The starting design was an 87-residue minibinder directed at an HTH cro/C1-type domain-containing protein from Aerococcaceae, of which this sequence may be a single domain. All structures and binding effects here came from computation, and none was measured.

Target: MSVVSRLRKYKGMTQTDMANHLGISLQAYWKKEKGLTPFSDREKVVVRNFFNDEFPGITIDDIFFNDKVPKVEYINSD

Starting design: SGYKELISILEAYLKGEISYEELVSKVYEIFLRALAEAEVEVEEEEVENFEFVYDQVADPEEFTEETQKAILEMLKRELAKEEAAAQ

Here is the predicted structure of the unmutated complex.
Amino acid sequence: MSVVSRLRKYKGMTQTDMANHLGISLQAYWKKEKGLTPFSDREKVVVRNFFNDEFPGITIDDIFFNDKVPKVEYINSD
Amino acid sequence: SGYKELISILEAYLKGEISYEELVSKVYEIFLRALAEAEVEVEEEEVENFEFVYDQVADPEEFTEETQKAILEMLKRELAKEEAAAQ
């Protein structure tokens, strides 16, 4: 499960909710989360900013280039 | 086509004619059938579209009313494209 998927689920959001937030179709979002197409630089910034309120100091690298998230207050990933 | 079949079973679920478990099973069978046929008849894009539908349907946390509507819209668009190409 990708870091984006874990953070999204922790906040109780569907892929449809995230797609609406990014202004893209559900299918386009699914492809990005599946790893079939990349998130654009703009999309990475929007996603990072969206999660920053719950995870202060979270970086683009934390979400998109690291398969671990710091701190226990979000998804219990084991 | 697989799109017609998916639209039919999703609409049956929405009408209460089949259970959620039955819906998940039928969608999975359509996806597996497309995978088995992909090397001969079914386009890679169509297999990907069926995987997308299965991923949304099989996860009850994703499968909200808004997601159901989005899936139906996508399937109807794909069916219309397929029918236009077959003219």

Binder helix 3 lay across the target's L26, Q27 and W30, with E48, E51, F52 and D55 gathered around the tryptophan. The following loop reached the target's K9 and R8 through D59 and E62. Helix 4 ran past the target's T16, N20, L26 and Q27. Every change below was made to the binder, starting from the running best.

Note on Q56K with E66F: predicted binding went down sharply, and no reliable pose emerged. In helix 3, Q56 had hydrogen-bonded to target Q15 and rested on L26. In helix 4, E66 had touched target T16 and hydrogen-bonded to N20. Lysine cannot accept a hydrogen bond and phenylalanine is poorly suited to polar partners, so either could have been responsible.

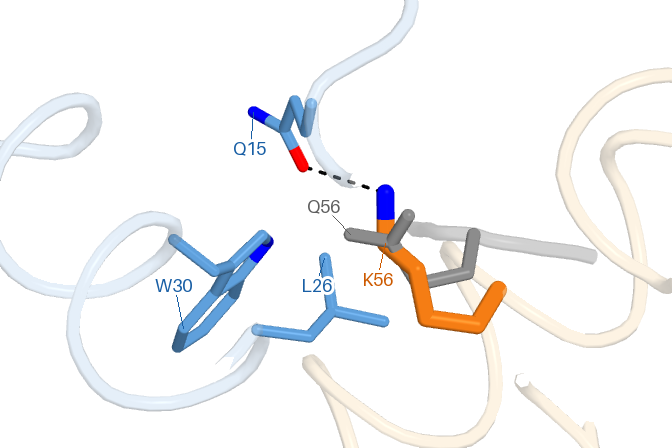
Q56K near target Q15, L26 and W30, with the old side chain gray, the new one orange and target residues blue. The close-ups each come from a single predicted structure, whose polar contacts are dashed; the discussion ignores those that don't recur across predictions.

E51M with D55A vs. the running best: far weaker in the prediction, with no dependable placement. Both helix 3 acids had lain against target W30 and formed salt bridges with K34, and D55 had also hydrogen-bonded to W30. Removing both probably left the lysine without a partner and cost the tryptophan its polar contact.

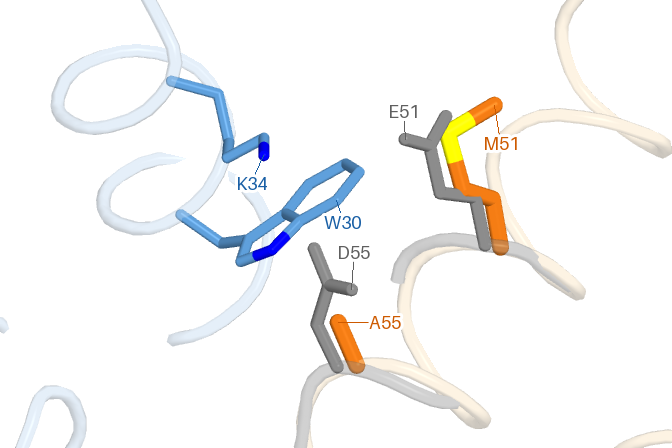
D55A and E51M beside target W30 and K34.

With E48D and F52R introduced, the predicted affinity fell steeply and the pose became uncertain. In helix 3, E48 had covered target W30 and L36, while F52 had sat among L26, Q27 and W30. Putting a charge on that largely nonpolar patch was the likelier problem, although the shorter acid may have contributed.

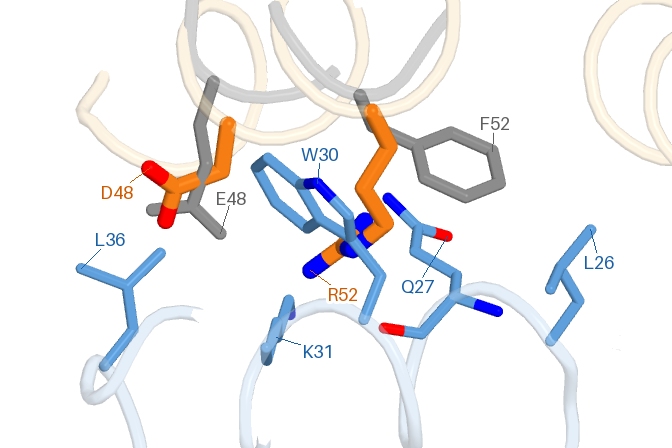
F52R and E48D laid onto the earlier design's pose, with target L26, Q27, W30, K31 and L36.

Note on E51A with F52Y: modelled binding went down. A51 still touched target W30 but could not pair with K34. Y52 kept the phenylalanine's neighbors while adding a hydroxyl, and farther away the salt bridge from binder D59 to target K9 disappeared. The cost could not be assigned to one change.

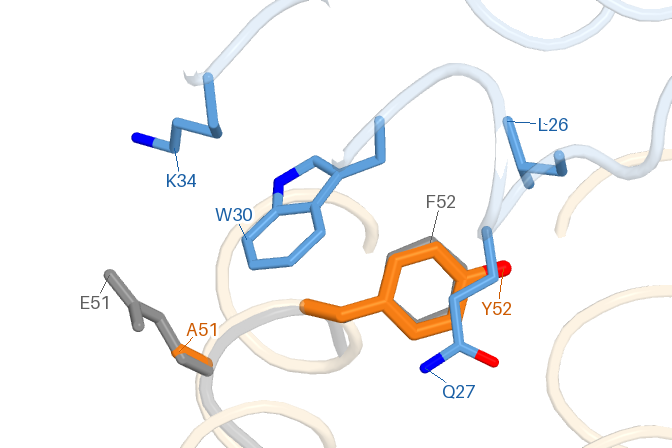
F52Y and E51A near target L26, Q27, W30 and K34.

E51M with E62Q vs. the running best: about equivalent in predicted binding. M51 stayed on target W30 without the K34 salt bridge. In the loop, Q62 gave up the salt bridge to target R8, but kept the T14 contact and the hydrogen bond to the Q15 backbone, and added packing on Q15 and a hydrogen bond to T16. Since E51M was tolerated here, its earlier collapse probably owed more to D55A or to losing both acids together.

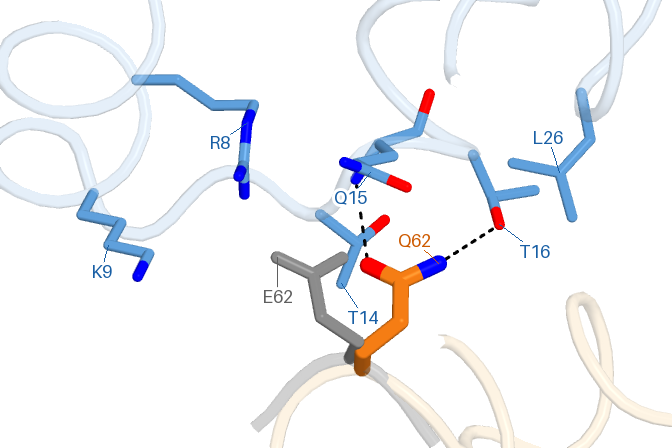
E62Q among target R8, K9, T14, Q15, T16 and L26.

With E39T and E66Q introduced, the predicted affinity rose, and this variant became the running best. Loop position 39 had no lasting target contact before or after. Q66 stayed against target T16 and lost the N20 hydrogen bond, but no longer held a negative charge near target D17. Relief of that repulsion was a plausible explanation, though neither change was tried alone.

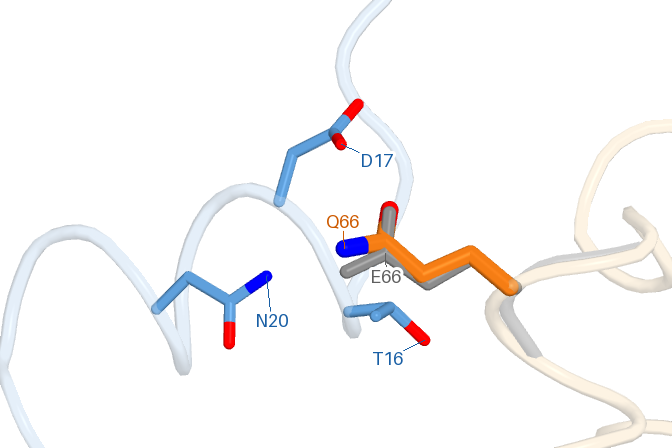
E66Q beside target T16, D17 and N20.

Note on Q56E with M74I: computed binding went down. E56 remained on target L26 but lost the hydrogen bond to Q15. In helix 4, M74 had leaned on target Q27, which the shorter, branched isoleucine only grazed. Binder E62 picked up contact with target Q15, apparently too little to compensate.

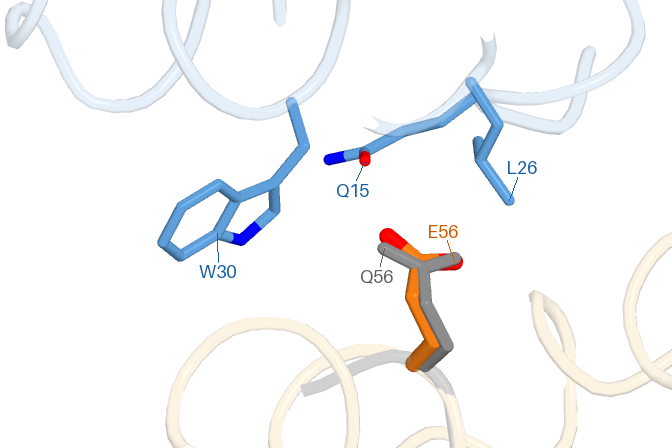
Q56E near target Q15, L26 and W30.

E51F with F52L vs. the running best: roughly equivalent, as modelled. F51 lay against target W30 and K34, replacing the salt bridge with packing. L52 kept target Q27 and W30 but no longer reached L26. Elsewhere, binder E78 gained a hydrogen bond to target Q27 and binder D55 stopped packing on W30. Gains and losses may have balanced, and position 52 evidently did not have to be aromatic in this setting.

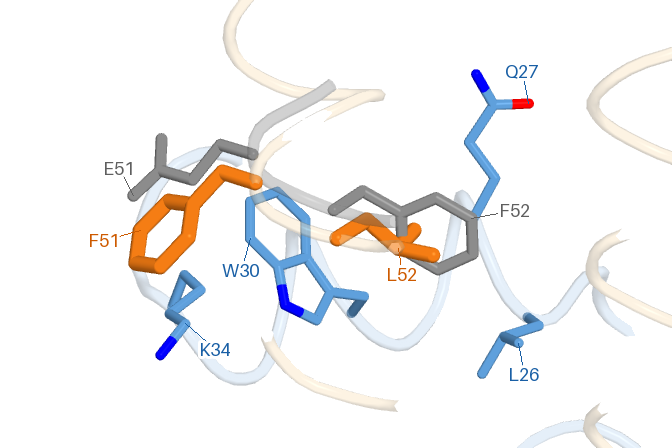
F52L and E51F with target L26, Q27, W30 and K34.

With D59V and E62R introduced, the predicted affinity fell a long way, and no trustworthy pose remained. These loop acids had paired with target K9 and R8, respectively. Valine removed one charge and arginine reversed the other, which probably turned attraction to this basic patch into repulsion.

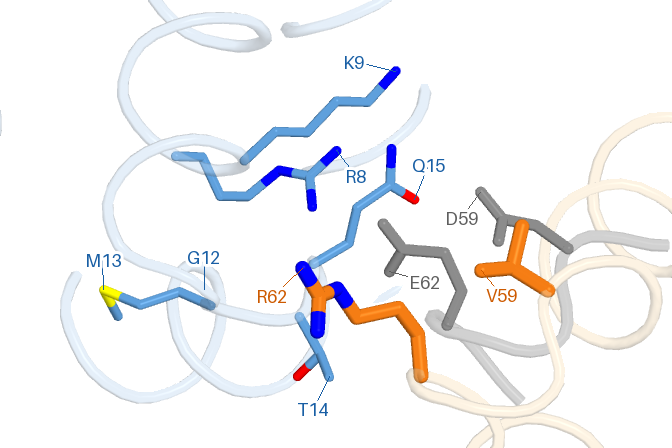
E62R and D59V near target R8, K9, G12, M13, T14 and Q15.

Note on N49V with E62K: predicted binding dropped heavily, again without a settled pose. N49 in helix 3 had hydrogen-bonded to target Q27, which a valine side chain cannot do. K62 brought a positive charge to the position that had faced target R8. Neutral glutamine had been tolerated there, so charge reversal looked more harmful than loss of the salt bridge, though N49V may have shared the blame.

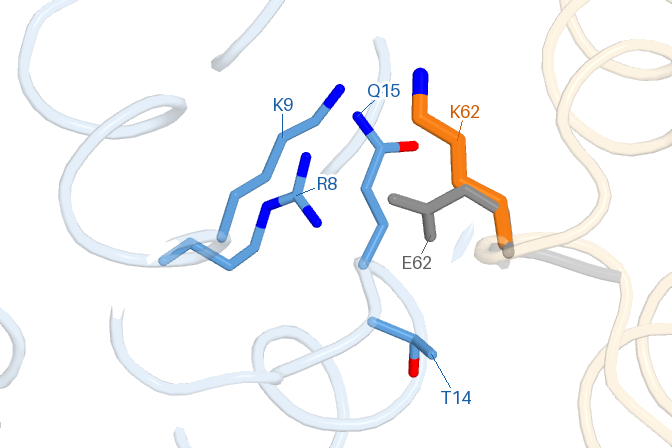
E62K laid onto the earlier design's pose, with target R8, K9, T14 and Q15.

F52Y with D59E vs. the running best: weaker by prediction. Y52 again touched target L26, Q27 and W30, while the longer E59 lost its hold on K9. Binder M74 also left target Q27, and new contacts, including a salt bridge from binder E48 to target K31, did not make up the difference. Both tyrosine variants had now lost ground and the K9 salt bridge, hinting that the hydroxyl disturbed how the binder sat.

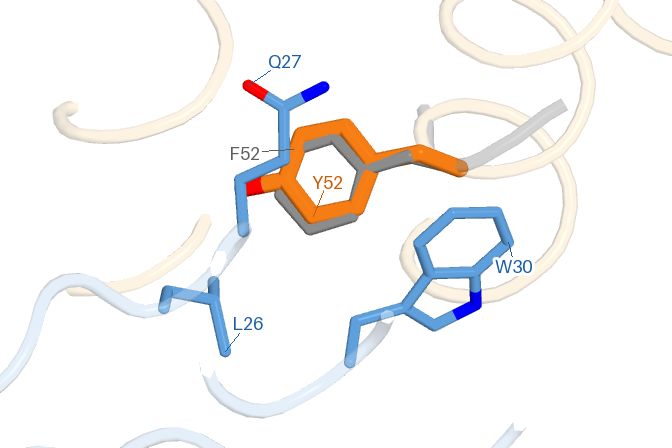
F52Y against target L26, Q27 and W30.

With A70L and M74F introduced, the modelled affinity rose, and both changes joined E39T and E66Q in the running best. A70 had touched only target L26, whereas leucine spanned L26 and T16. F74 took over the methionine's contact with target Q27, offering a broad, flat ring. Together, the larger hydrophobic side chains probably filled the space between helix 4 and the target more completely.

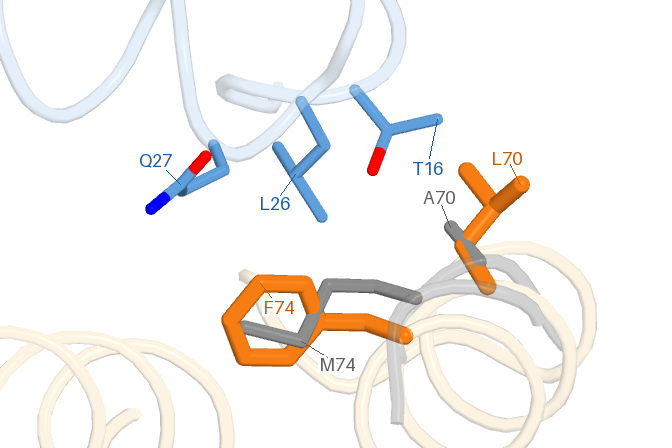
A70L and M74F facing target T16, L26 and Q27.

Note on E48T with E61D: predicted binding stayed about where it was. T48 kept target W30 but fell short of L36, and loop position 61 only brushed target T14 with either acid. Binder E62 gained packing on target Q15. The L36 contact therefore seemed dispensable.

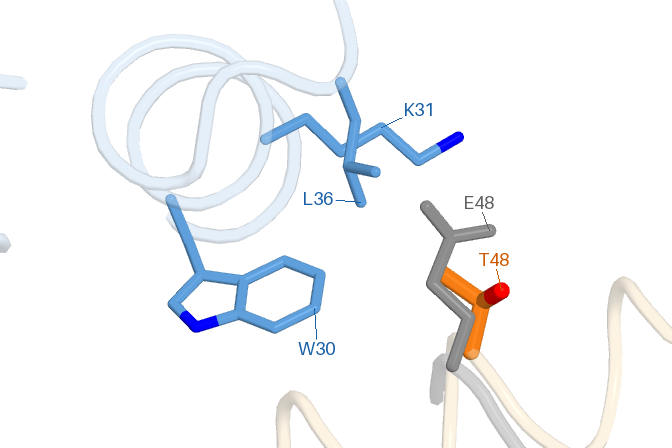
E48T near target W30, K31 and L36.

Y13F with E48T vs. the running best: essentially equivalent in computed binding. Position 13, in helix 1, made no sustained contact with the target as either residue. T48 again traded away target L36 while keeping W30, and binder E62 again settled against Q15, supporting the view that position 48 could be smaller and uncharged.

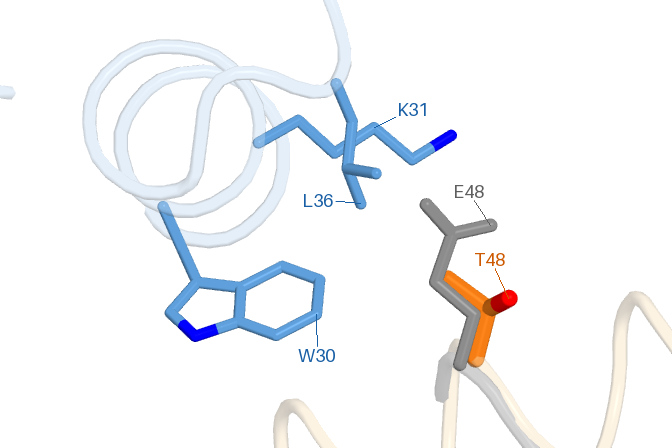
E48T with target W30, K31 and L36.

With E41P and E82A introduced, the predicted affinity held about steady. Neither the loop position 41 nor the helix 4 position 82 engaged the target, before or after. A salt bridge appeared between binder E48 and target K31, with no evident benefit.

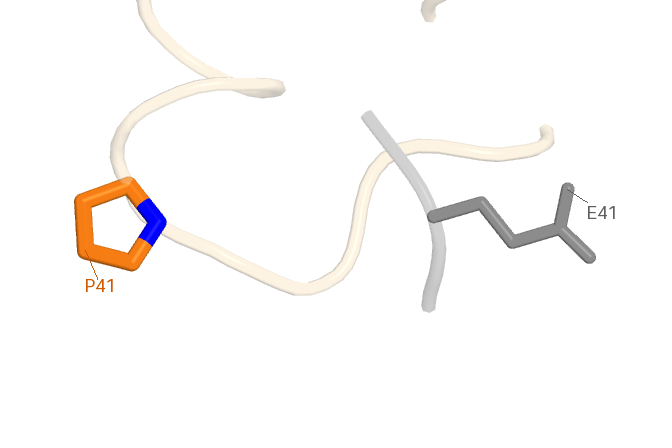
E41P, with the old binder laid onto the new pose and no target residue close enough to be drawn.

Note on Y13F with S25A: modelled binding more or less stayed put. Each change removed a hydroxyl, in helix 1 and helix 2 respectively, at a position with no regular target contact. That probably explained why the interface was indifferent.

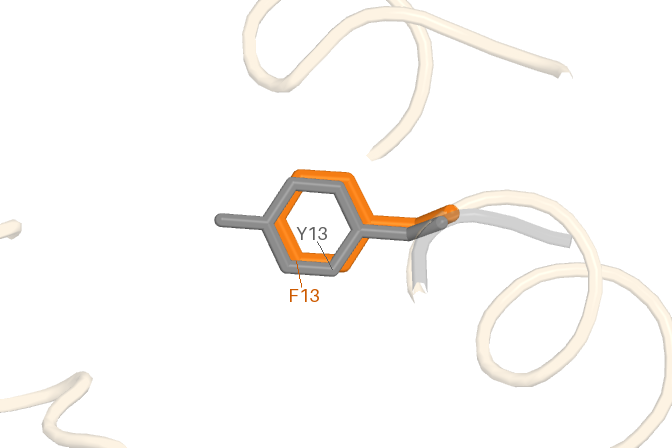
Y13F, with no target residue close enough to be drawn.

F52V with D59E vs. the running best: much weaker in the prediction, with no convincing pose. Valine is short, branched and a poor helix former, and probably could not cover target L26, Q27 and W30 as F52 had. E59 had already failed to hold target K9 in an earlier variant, so the two losses may have compounded.

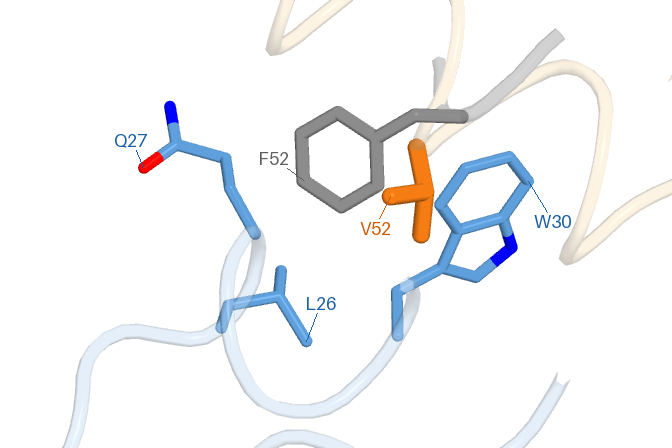
F52V beside target L26, Q27 and W30.

With E62W and F74N introduced, the predicted affinity fell drastically and the binder could not be placed reliably. E62 had paired with target R8, touched T14 and hydrogen-bonded to the Q15 backbone, a polar niche that probably suited a bulky indole badly. Asparagine also removed the ring that had rested on target Q27. Either change could have driven the loss.

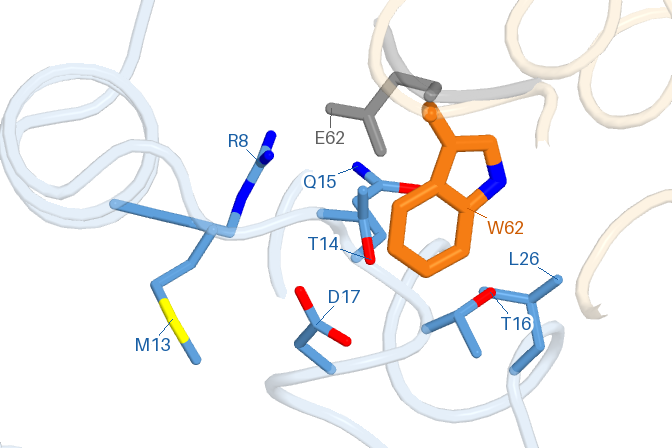
E62W laid onto the earlier design's pose, with target R8, M13, T14, Q15, T16, D17 and L26.

The best design overall carried E39T, E66Q, A70L and M74F. It was predicted to bind far better than the start, with a confidently modelled interface.

Final design: SGYKELISILEAYLKGEISYEELVSKVYEIFLRALAEATVEVEEEEVENFEFVYDQVADPEEFTEQTQKLILEFLKRELAKEEAAAQ

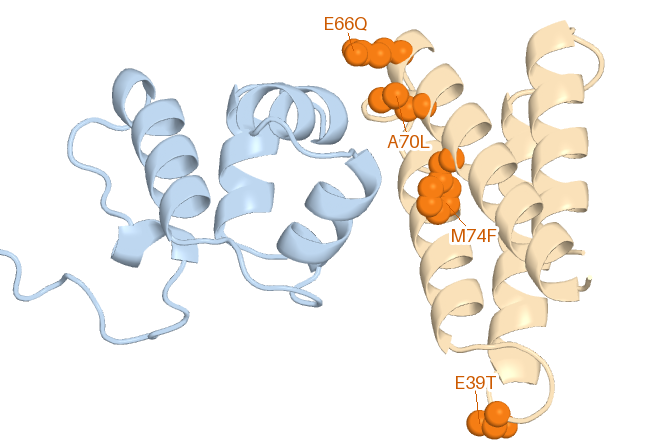
The final complex, with the target pale blue, the binder pale orange and the side chains that differ from the start as orange spheres.

Because changes came in pairs, the preferences of single positions remained inferences. The predictions favored a hydrophobic core over the target's L26, Q27 and W30, with phenylalanine at binder position 52 and large nonpolar residues at 70 and 74. Leucine was tolerated at 52 alongside F51, whereas variants with tyrosine, valine or arginine at 52, or isoleucine or asparagine at 74, fared worse.

Around that core, the predictions favored keeping the binder's polar pairings: D55 with target W30 and K34, Q56 with Q15, D59 with K9, and N49 with Q27. Binder T67 held its hydrogen bond to target T16 but was never varied. Position 62 suited glutamate or glutamine, able to hydrogen-bond to the target's Q15 backbone, and position 66 suited a neutral amide near target D17. Positions 48 and 51 allowed some latitude, and changes at 13, 25, 41, 61 and 82 made little difference. The things to avoid, by these predictions, were positive or bulky aromatic residues facing target R8, an acid beside target D17, a lengthened side chain at 59, and the removal of both acids around target K34.